Interviewer: The target is a CGNR zinc finger domain-containing protein from Micrococcales, possibly a single domain of it, and the binder is a 76-residue minibinder.

Target sequence: MPFNHDTLVGVHLARDLANLPQDGGWTDRAVEQVLREAFVRGAVVDAATAANLIQLASRLRSVFTATETAARVTSVNELLAESVRTVSIAEHDGLPLHLHFASPDGDLVGRVTAMTAGGLAVFVVEAGGERLGTCARQGCGNVYVDISKNCRRAYCSARCGNLDAVHRYRSRRRH

Starting binder: SAREEAEAAFSELERMLDDHERHGKPVSLRAVQKAIGLTVATIVRAIKRGDREIAERALDYLQRFLELRDRLRRAS

Backbone model:
Amino acid sequence: MPFNHDTLVGVHLARDLANLPQDGGWTDRAVEQVLREAFVRGAVVDAATAANLIQLASRLRSVFTATETAARVTSVNELLAESVRTVSIAEHDGLPLHLHFASPDGDLVGRVTAMTAGGLAVFVVEAGGERLGTCARQGCGNVYVDISKNCRRAYCSARCGNLDAVHRYRSRRRH
Amino acid sequence: SAREEAEAAFSELERMLDDHERHGKPVSLRAVQKAIGLTVATIVRAIKRGDREIAERALDYLQRFLELRDRLRRAS
Repeated sequence: MPFNHDTLVGVHLARDLANLPQDGGWTDRAVEQVLREAFVRGAVVDAATAANLIQLASRLRSVFTATETAARVTSVNELLAESVRTVSIAEHDGLPLHLHFASPDGDLVGRVTAMTAGGLAVFVVEAGGERLGTCARQGCGNVYVDISKNCRRAYCSARCGNLDAVHRYRSRRRH
Repeated sequence: SAREEAEAAFSELERMLDDHERHGKPVSLRAVQKAIGLTVATIVRAIKRGDREIAERALDYLQRFLELRDRLRRAS
């Protein structure tokens, strides 16, 4: 796999936040759970923080839904430049060199913005602006990250792929 | 080559900083955002190649542009 773990954590957090408002899934507890799964420290979400995180989720979603690489890059650069306070090159036991983007003294929103923007920035460069998109299943609306070998993902999940196949089968049978 | 592309990026970044710092050319926040993006891309590619020297030089540029961003934000 060409993508390192820290990059994928940030990208997957961006995906999960972008998807969470879909179908009314955004609650403070759900956001806190998504943040904890991404190892975000101090993930306590009050009303003001929730409002700012909803705005961030919308901006993150636009990175995935952009149809042109230039627009995608512009959105990522804006988020990156807005949030990042420090950048370092890190080498941990057994891990190759990688970038660490941080807002270490920032509030929760600033730290999440830096983490997601940083991950997206690395991913977009490594993937040539590809491998981010919106689920092909009609009515889903979720965004996805494609880490498959041949860049063939069209659905946010195997479940959505299966549901779409069943829907197409039933549609053909109506005749 | 990859190193030549990195050196070209460094030349562009240095010219932007020189124009602003030595010759007083105004610089927009949008231009700094683009420079940050270019600098990050240079670091990512250098790390993928294992080119620590290029990565560390690009990191120095990134810190300079982050400082410039902060100055522009205070002035706006």

What does the site look like?

Designer: It spans target helices, strands and loops. Binder helices 2 and 3 cover a hydrophobic surface that includes the target's Val87, Ile89, Leu97, Leu99, Phe101 and Val125, with its charged Glu78, Arg85 and Glu91 nearby. All structures and outcomes here are computed predictions, plausible but untested by measurement.

Interviewer: What does I47L do in binder helix 2?

Designer: Predicted affinity is much higher, and this variant becomes the incumbent. Ile47 touches the target's Ile89, Leu97, His98 and Leu99, while Leu47 rests on Leu97 and His98. Moving the branch away from the backbone may suit the helix or the surface better, but the contacts alone don't explain the gain.

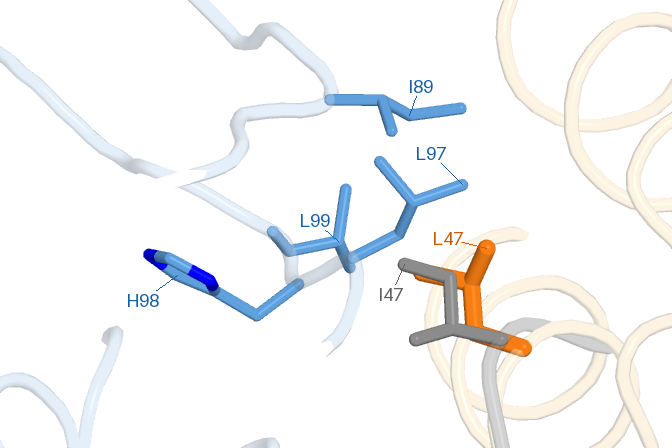
I47L, with the old side chain gray, the new one orange, and target Ile89, Leu97, His98 and Leu99 blue. Each close-up shows one of several predicted models, with close polar atoms joined by dashes; the text follows the consensus of the predictions, so the two can differ.

Interviewer: With Leu47 carried forward, how about Q33R?

Designer: It comes out behind in the prediction. On helix 2, glutamine and arginine both lie against the target's Glu78 and Ala81, but binder Arg30 loses its salt bridge to Glu78. A second arginine so close may disturb that pairing.

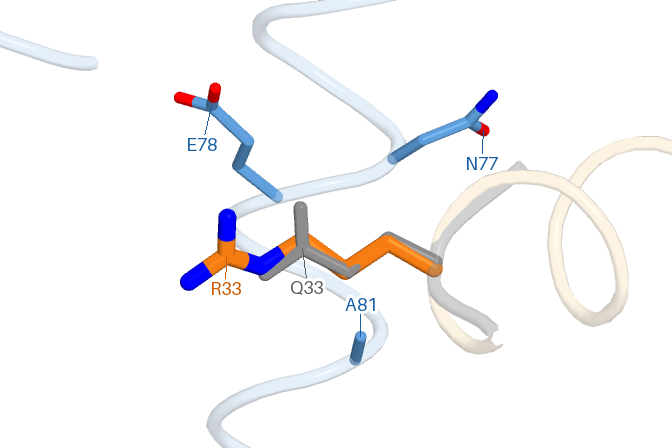
Q33R beside target Asn77, Glu78 and Ala81.

Interviewer: And L66Q, on helix 3?

Designer: The modelled interaction gets much weaker. Leu66 only grazes the target's Val84, Arg85 and Val87. Glutamine hydrogen-bonds to the Val84 backbone, while binder Ile36 and Val44 lose touch with target Leu80 and Glu126, respectively. The bond may not repay the cost of taking an amide out of water.

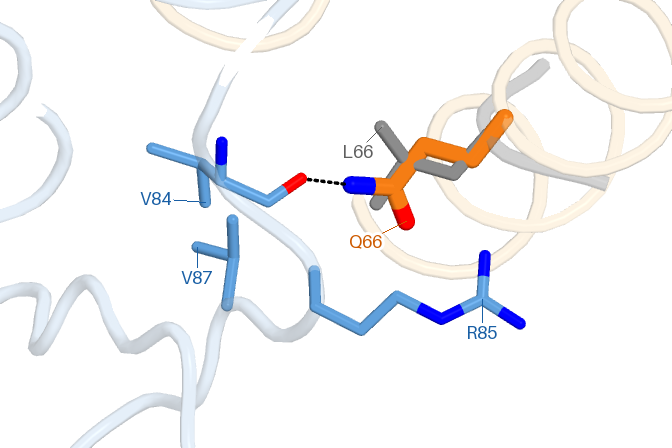
L66Q with target Val84, Arg85 and Val87.

Interviewer: What happens with L59F/L62E in the same helix?

Designer: Predicted affinity is far lower. In the incumbent, both leucines cover the target's Val87, and Leu59 also meets Ile89. The variant cannot be placed reliably. A bulky ring or a charge could each be unwelcome on this hydrophobic strand, and their effects can't be separated.

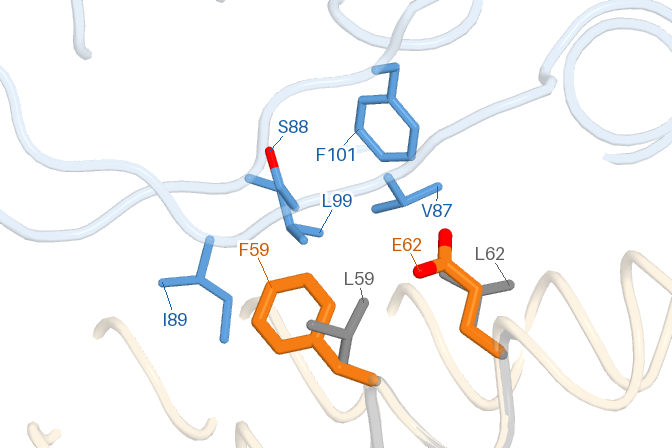
L59F/L62E laid onto the earlier design's pose, near target Val87, Ile89, Leu99 and Phe101.

Interviewer: What about R45A, on helix 2?

Designer: This falls far behind in the prediction. Arg45 leans on the target's Val125, and with alanine no dependable bound arrangement emerges. Arginine's long hydrocarbon stem may provide cover that a methyl group cannot, though that contact hardly explains so large an effect.

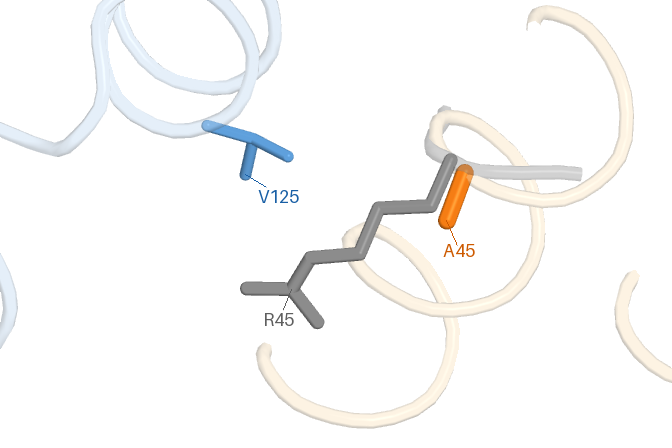
R45A next to target Val125.

Interviewer: How does R30E/L47I fare?

Designer: The modelled interaction is much weaker. On helix 2, Glu30 gives up the salt bridge to target Glu78 and finds no lasting partner. Ile47 keeps the target's Leu97 and His98 and adds Leu99, while binder Arg73 loses a hydrogen bond to the target's Ala81 backbone. Undoing I47L probably hurts, and the charge reversal may too.

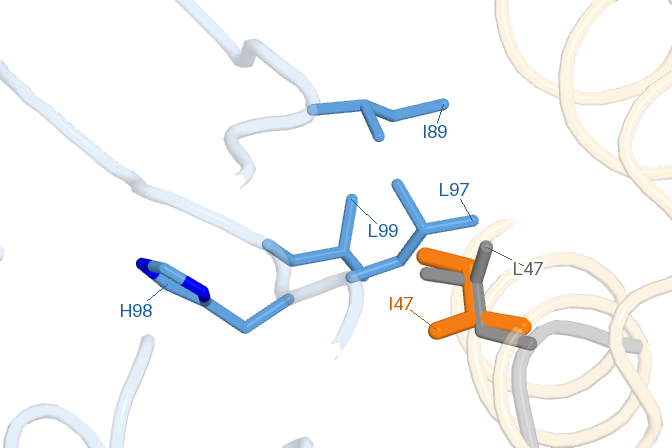
L47I among target Ile89, Leu97, His98 and Leu99.

Interviewer: And R45E/L66A?

Designer: Predicted affinity drops sharply. The mutations replace the arginine lying on target Val125 and shorten the leucine near Val84, leaving the binder's placement uncertain. That agrees with R45A, but the loss can't be assigned to either position alone.

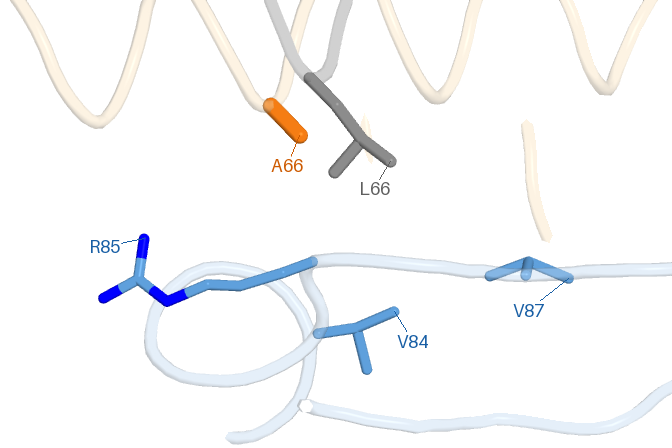
L66A near target Val84, Arg85 and Val87.

Interviewer: What does L66V do?

Designer: It lands far behind the incumbent in the prediction. Valine settles against the target's Val84, which leucine only brushes, and binder Ile36 and Arg69 also gain contact there. These contacts don't account for the loss. Valine's shorter reach or poorer fit to a helix might.

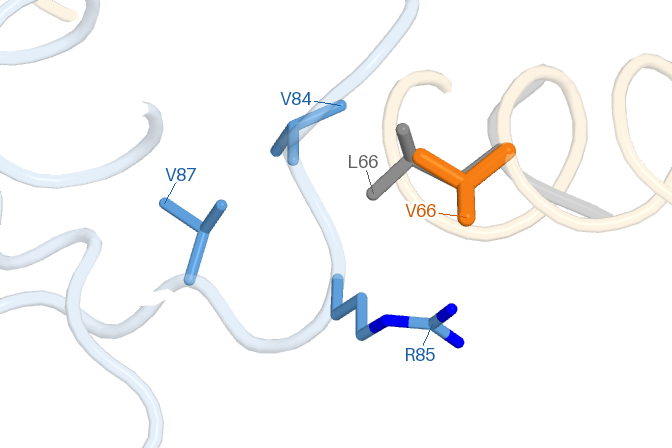
L66V facing target Val84, Arg85 and Val87.

Interviewer: What about swapping isomers, I43L/L62I?

Designer: Predicted affinity is much lower. Position 43 on helix 2 still meets the target's Leu99, and position 62 still meets Val87, while binder Leu47 trades target His98 for Leu99. Composition is unchanged, so side-chain shape presumably matters at one or both positions.

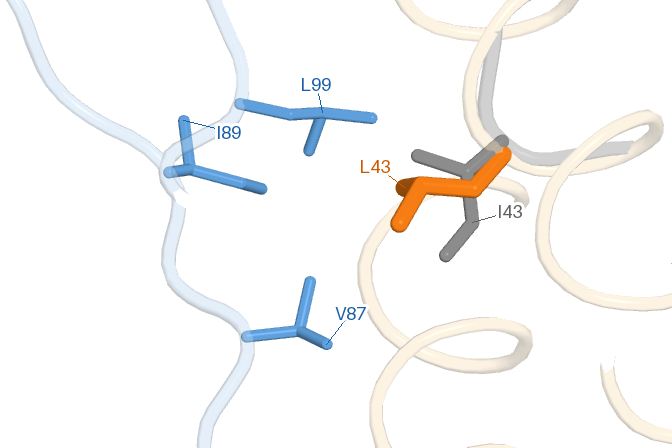
I43L with target Val87, Ile89 and Leu99.

Interviewer: And L47Y?

Designer: The modelled interaction weakens greatly. Tyrosine stays against the target's Leu97 and hydrogen-bonds to its backbone, but lacks leucine's contact with His98. Binder Arg52 also parts from Leu97, and binder Val44 from target Glu126. The ring may be too large to fit without unsettling its neighbours.

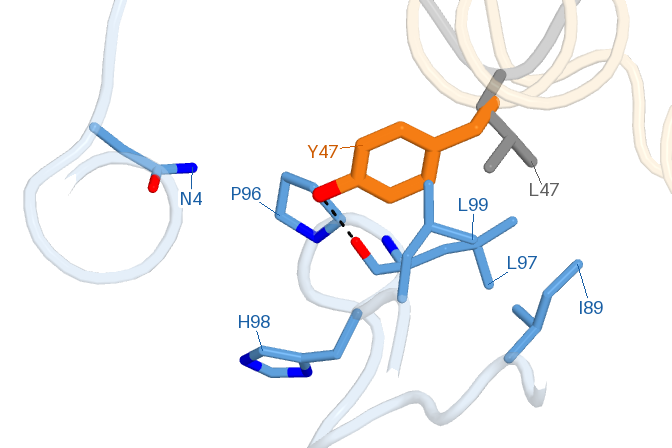
L47Y amid target residues including Ile89, Leu97, His98 and Leu99.

Interviewer: How does Q33K/V44N come out?

Designer: Far behind in the prediction. The incumbent's Gln33 touches target Glu78 and Ala81, and its Val44, also on helix 2, nestles against Val122, Val125 and Glu126. The variant has no trustworthy placement. A polar asparagine facing those valines is a plausible cause, but the lysine may contribute.

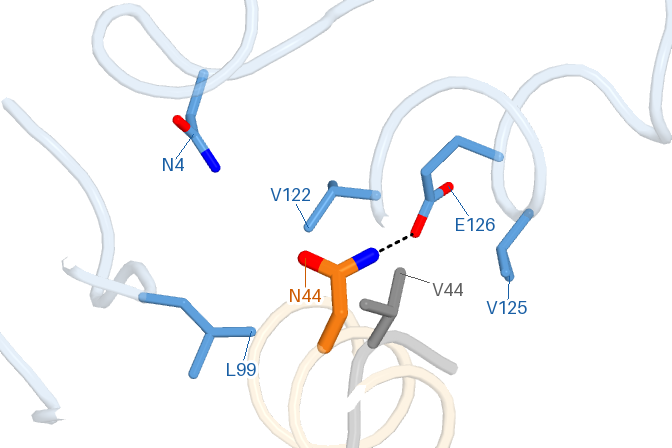
V44N near target residues including Val122, Val125 and Glu126.

Interviewer: What happens with L62Y?

Designer: Predicted affinity falls steeply. Leu62 sits on the target's Val87, whereas with tyrosine the binder's position is unresolved. My inference is that this spot has little room for a large ring with a polar tip.

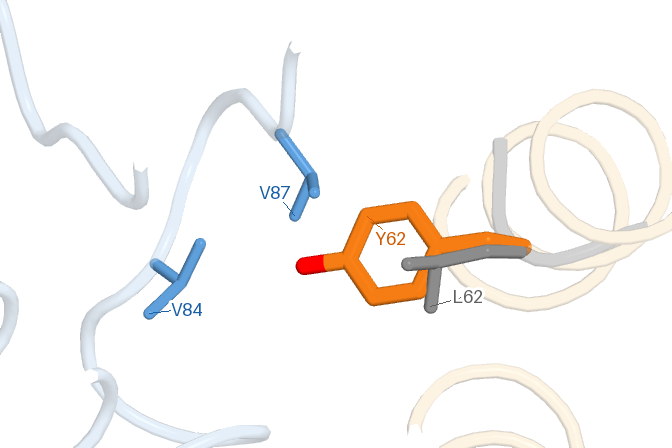
L62Y beside target Val84 and Val87.

Interviewer: And E67R/R69Y, on helix 3?

Designer: The modelled interaction gets stronger, so both mutations join Leu47 in the incumbent. Arg69 hydrogen-bonds to the target backbone at Ala81 and Val84, but sits near the like-charged Arg85. Tyr69 instead lies against Ala81. Binder Ala41, Leu66 and Asp70 gain contact with target Val125, Val84 and Arg85, respectively, though binder Gln33 and Arg73 lose some contacts.

Relief of repulsion could explain the gain. Position 67 has no consistent target contact either way, but it could act indirectly, so tyrosine can't take sole credit.

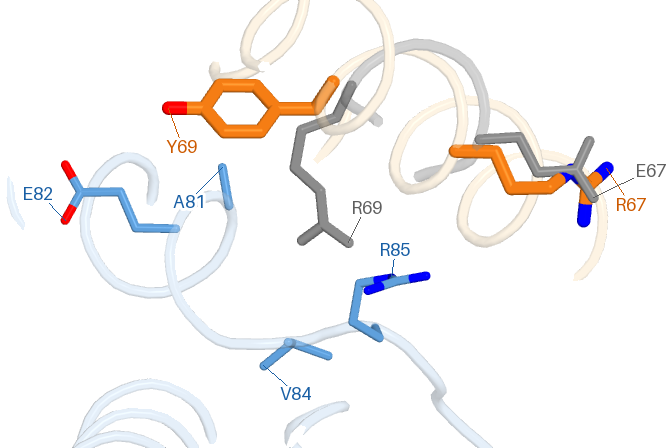
E67R/R69Y with target Ala81, Glu82, Val84 and Arg85.

Interviewer: From that incumbent, what does D70A do?

Designer: Predicted affinity is lower. Asp70, on helix 3, forms a salt bridge with the target's Arg85, while alanine makes no sustained contact. That suggests the charge pairing is useful.

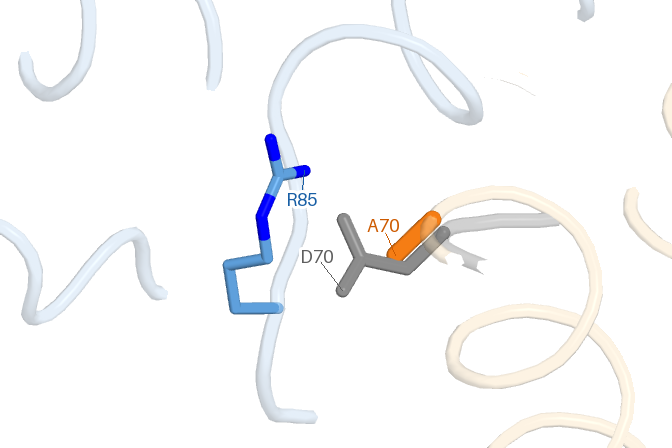
D70A opposite target Arg85.

Interviewer: How about Q33T?

Designer: It comes out about level in the prediction, and the incumbent keeps Gln33. Threonine retains glutamine's contact with target Glu78 and adds Asn77, while binder Ile36 loses target Leu80. Those changes may offset each other.

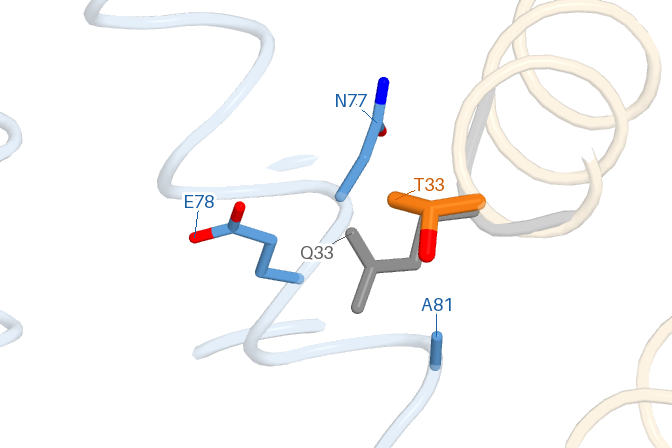
Q33T alongside target Asn77, Glu78 and Ala81.

Interviewer: And I43L/D70M?

Designer: The modelled interaction gets far weaker. Leu43 still touches the target's Leu99, but Met70 meets Ala81 instead of pairing with Arg85. The binder shifts: its Gln33 and Ile36 lose contacts along the target helix at Glu78, Leu80 and Ala81. New contacts, including a salt bridge from binder Lys48 to target Glu126, apparently don't compensate. Either mutation could drive the shift.

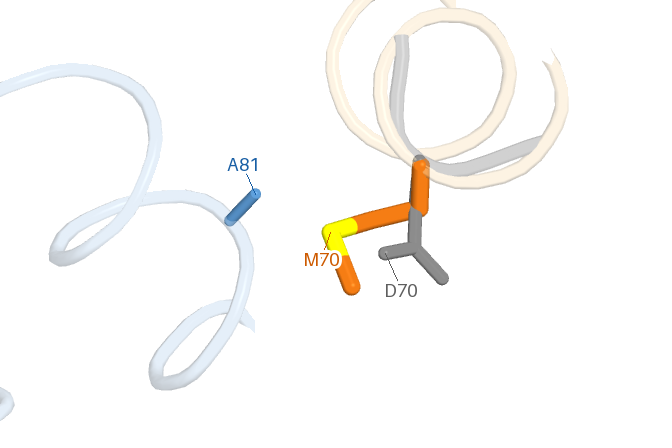
D70M near target Ala81, with the old binder laid onto the new pose.

Interviewer: What does L66F do?

Designer: It comes out ahead in the prediction and becomes the incumbent. Leu66 rests on the target's Val84, while phenylalanine spreads across Val84, Arg85 and Val87. Binder Gln63 moves its hydrogen bond from the Val87 backbone to that of Arg85, and binder Leu47 gains target Leu99, although Ala41 and Val44 on the binder shed some contact. The ring probably fills hydrophobic space that leucine, valine and glutamine cover less well.

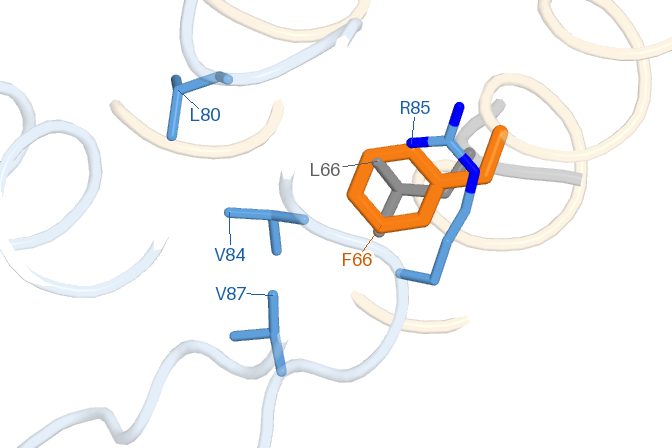
L66F with target Leu80, Val84, Arg85 and Val87.

Interviewer: Which design is best overall?

Designer: The one carrying I47L/L66F/E67R/R69Y. Its predicted affinity is much higher than the starting binder's, and its interface is modelled with confidence.

Final binder: SAREEAEAAFSELERMLDDHERHGKPVSLRAVQKAIGLTVATIVRALKRGDREIAERALDYLQRFFRLYDRLRRAS

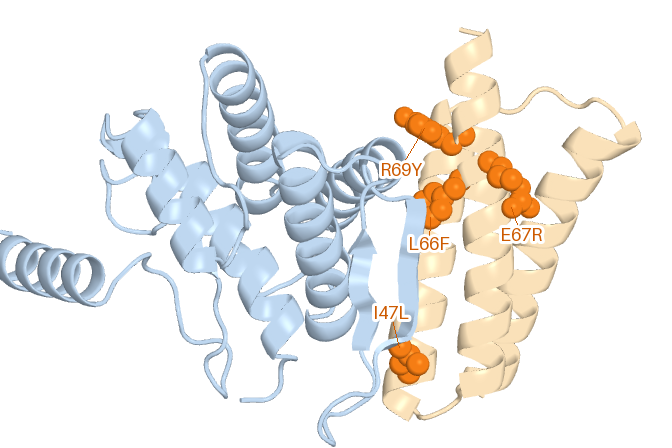
The whole final complex, with the target pale blue, the binder pale orange, and side chains that differ from the start as orange spheres.

Interviewer: So what does this target want from a binder?

Designer: The predictions favor a closely fitted hydrophobic face. On binder helix 2, that means leucine at 47, rather than isoleucine or tyrosine, against target Ile89, Leu97 and Leu99, and a long Arg45 over Val125. Binder Ile43 meets target Leu99, and Val44 meets Val122 and Val125, though both are changed only in pairs. Binder Ile36 and Val40, never varied, cover target Leu80, Ala81 and Phe101.

On helix 3, they favor keeping Leu59 and Leu62 over target Val87, with an aromatic Phe66 spanning Val84, Arg85 and Val87. Binder Tyr69 on target Ala81 is favored in company with Arg67. Around this face, binder Arg30, Arg52 and Asp70 pair with target Glu78, Glu91 and Arg85, respectively, with the clearest evidence for Asp70.

The predictions argue against tyrosine at 47 or 62, arginine at 33, small or polar replacements in the hydrophobic face, and giving up complementary charges. They also caution against treating leucine and isoleucine as interchangeable, or assuming that an extra contact means a better fit.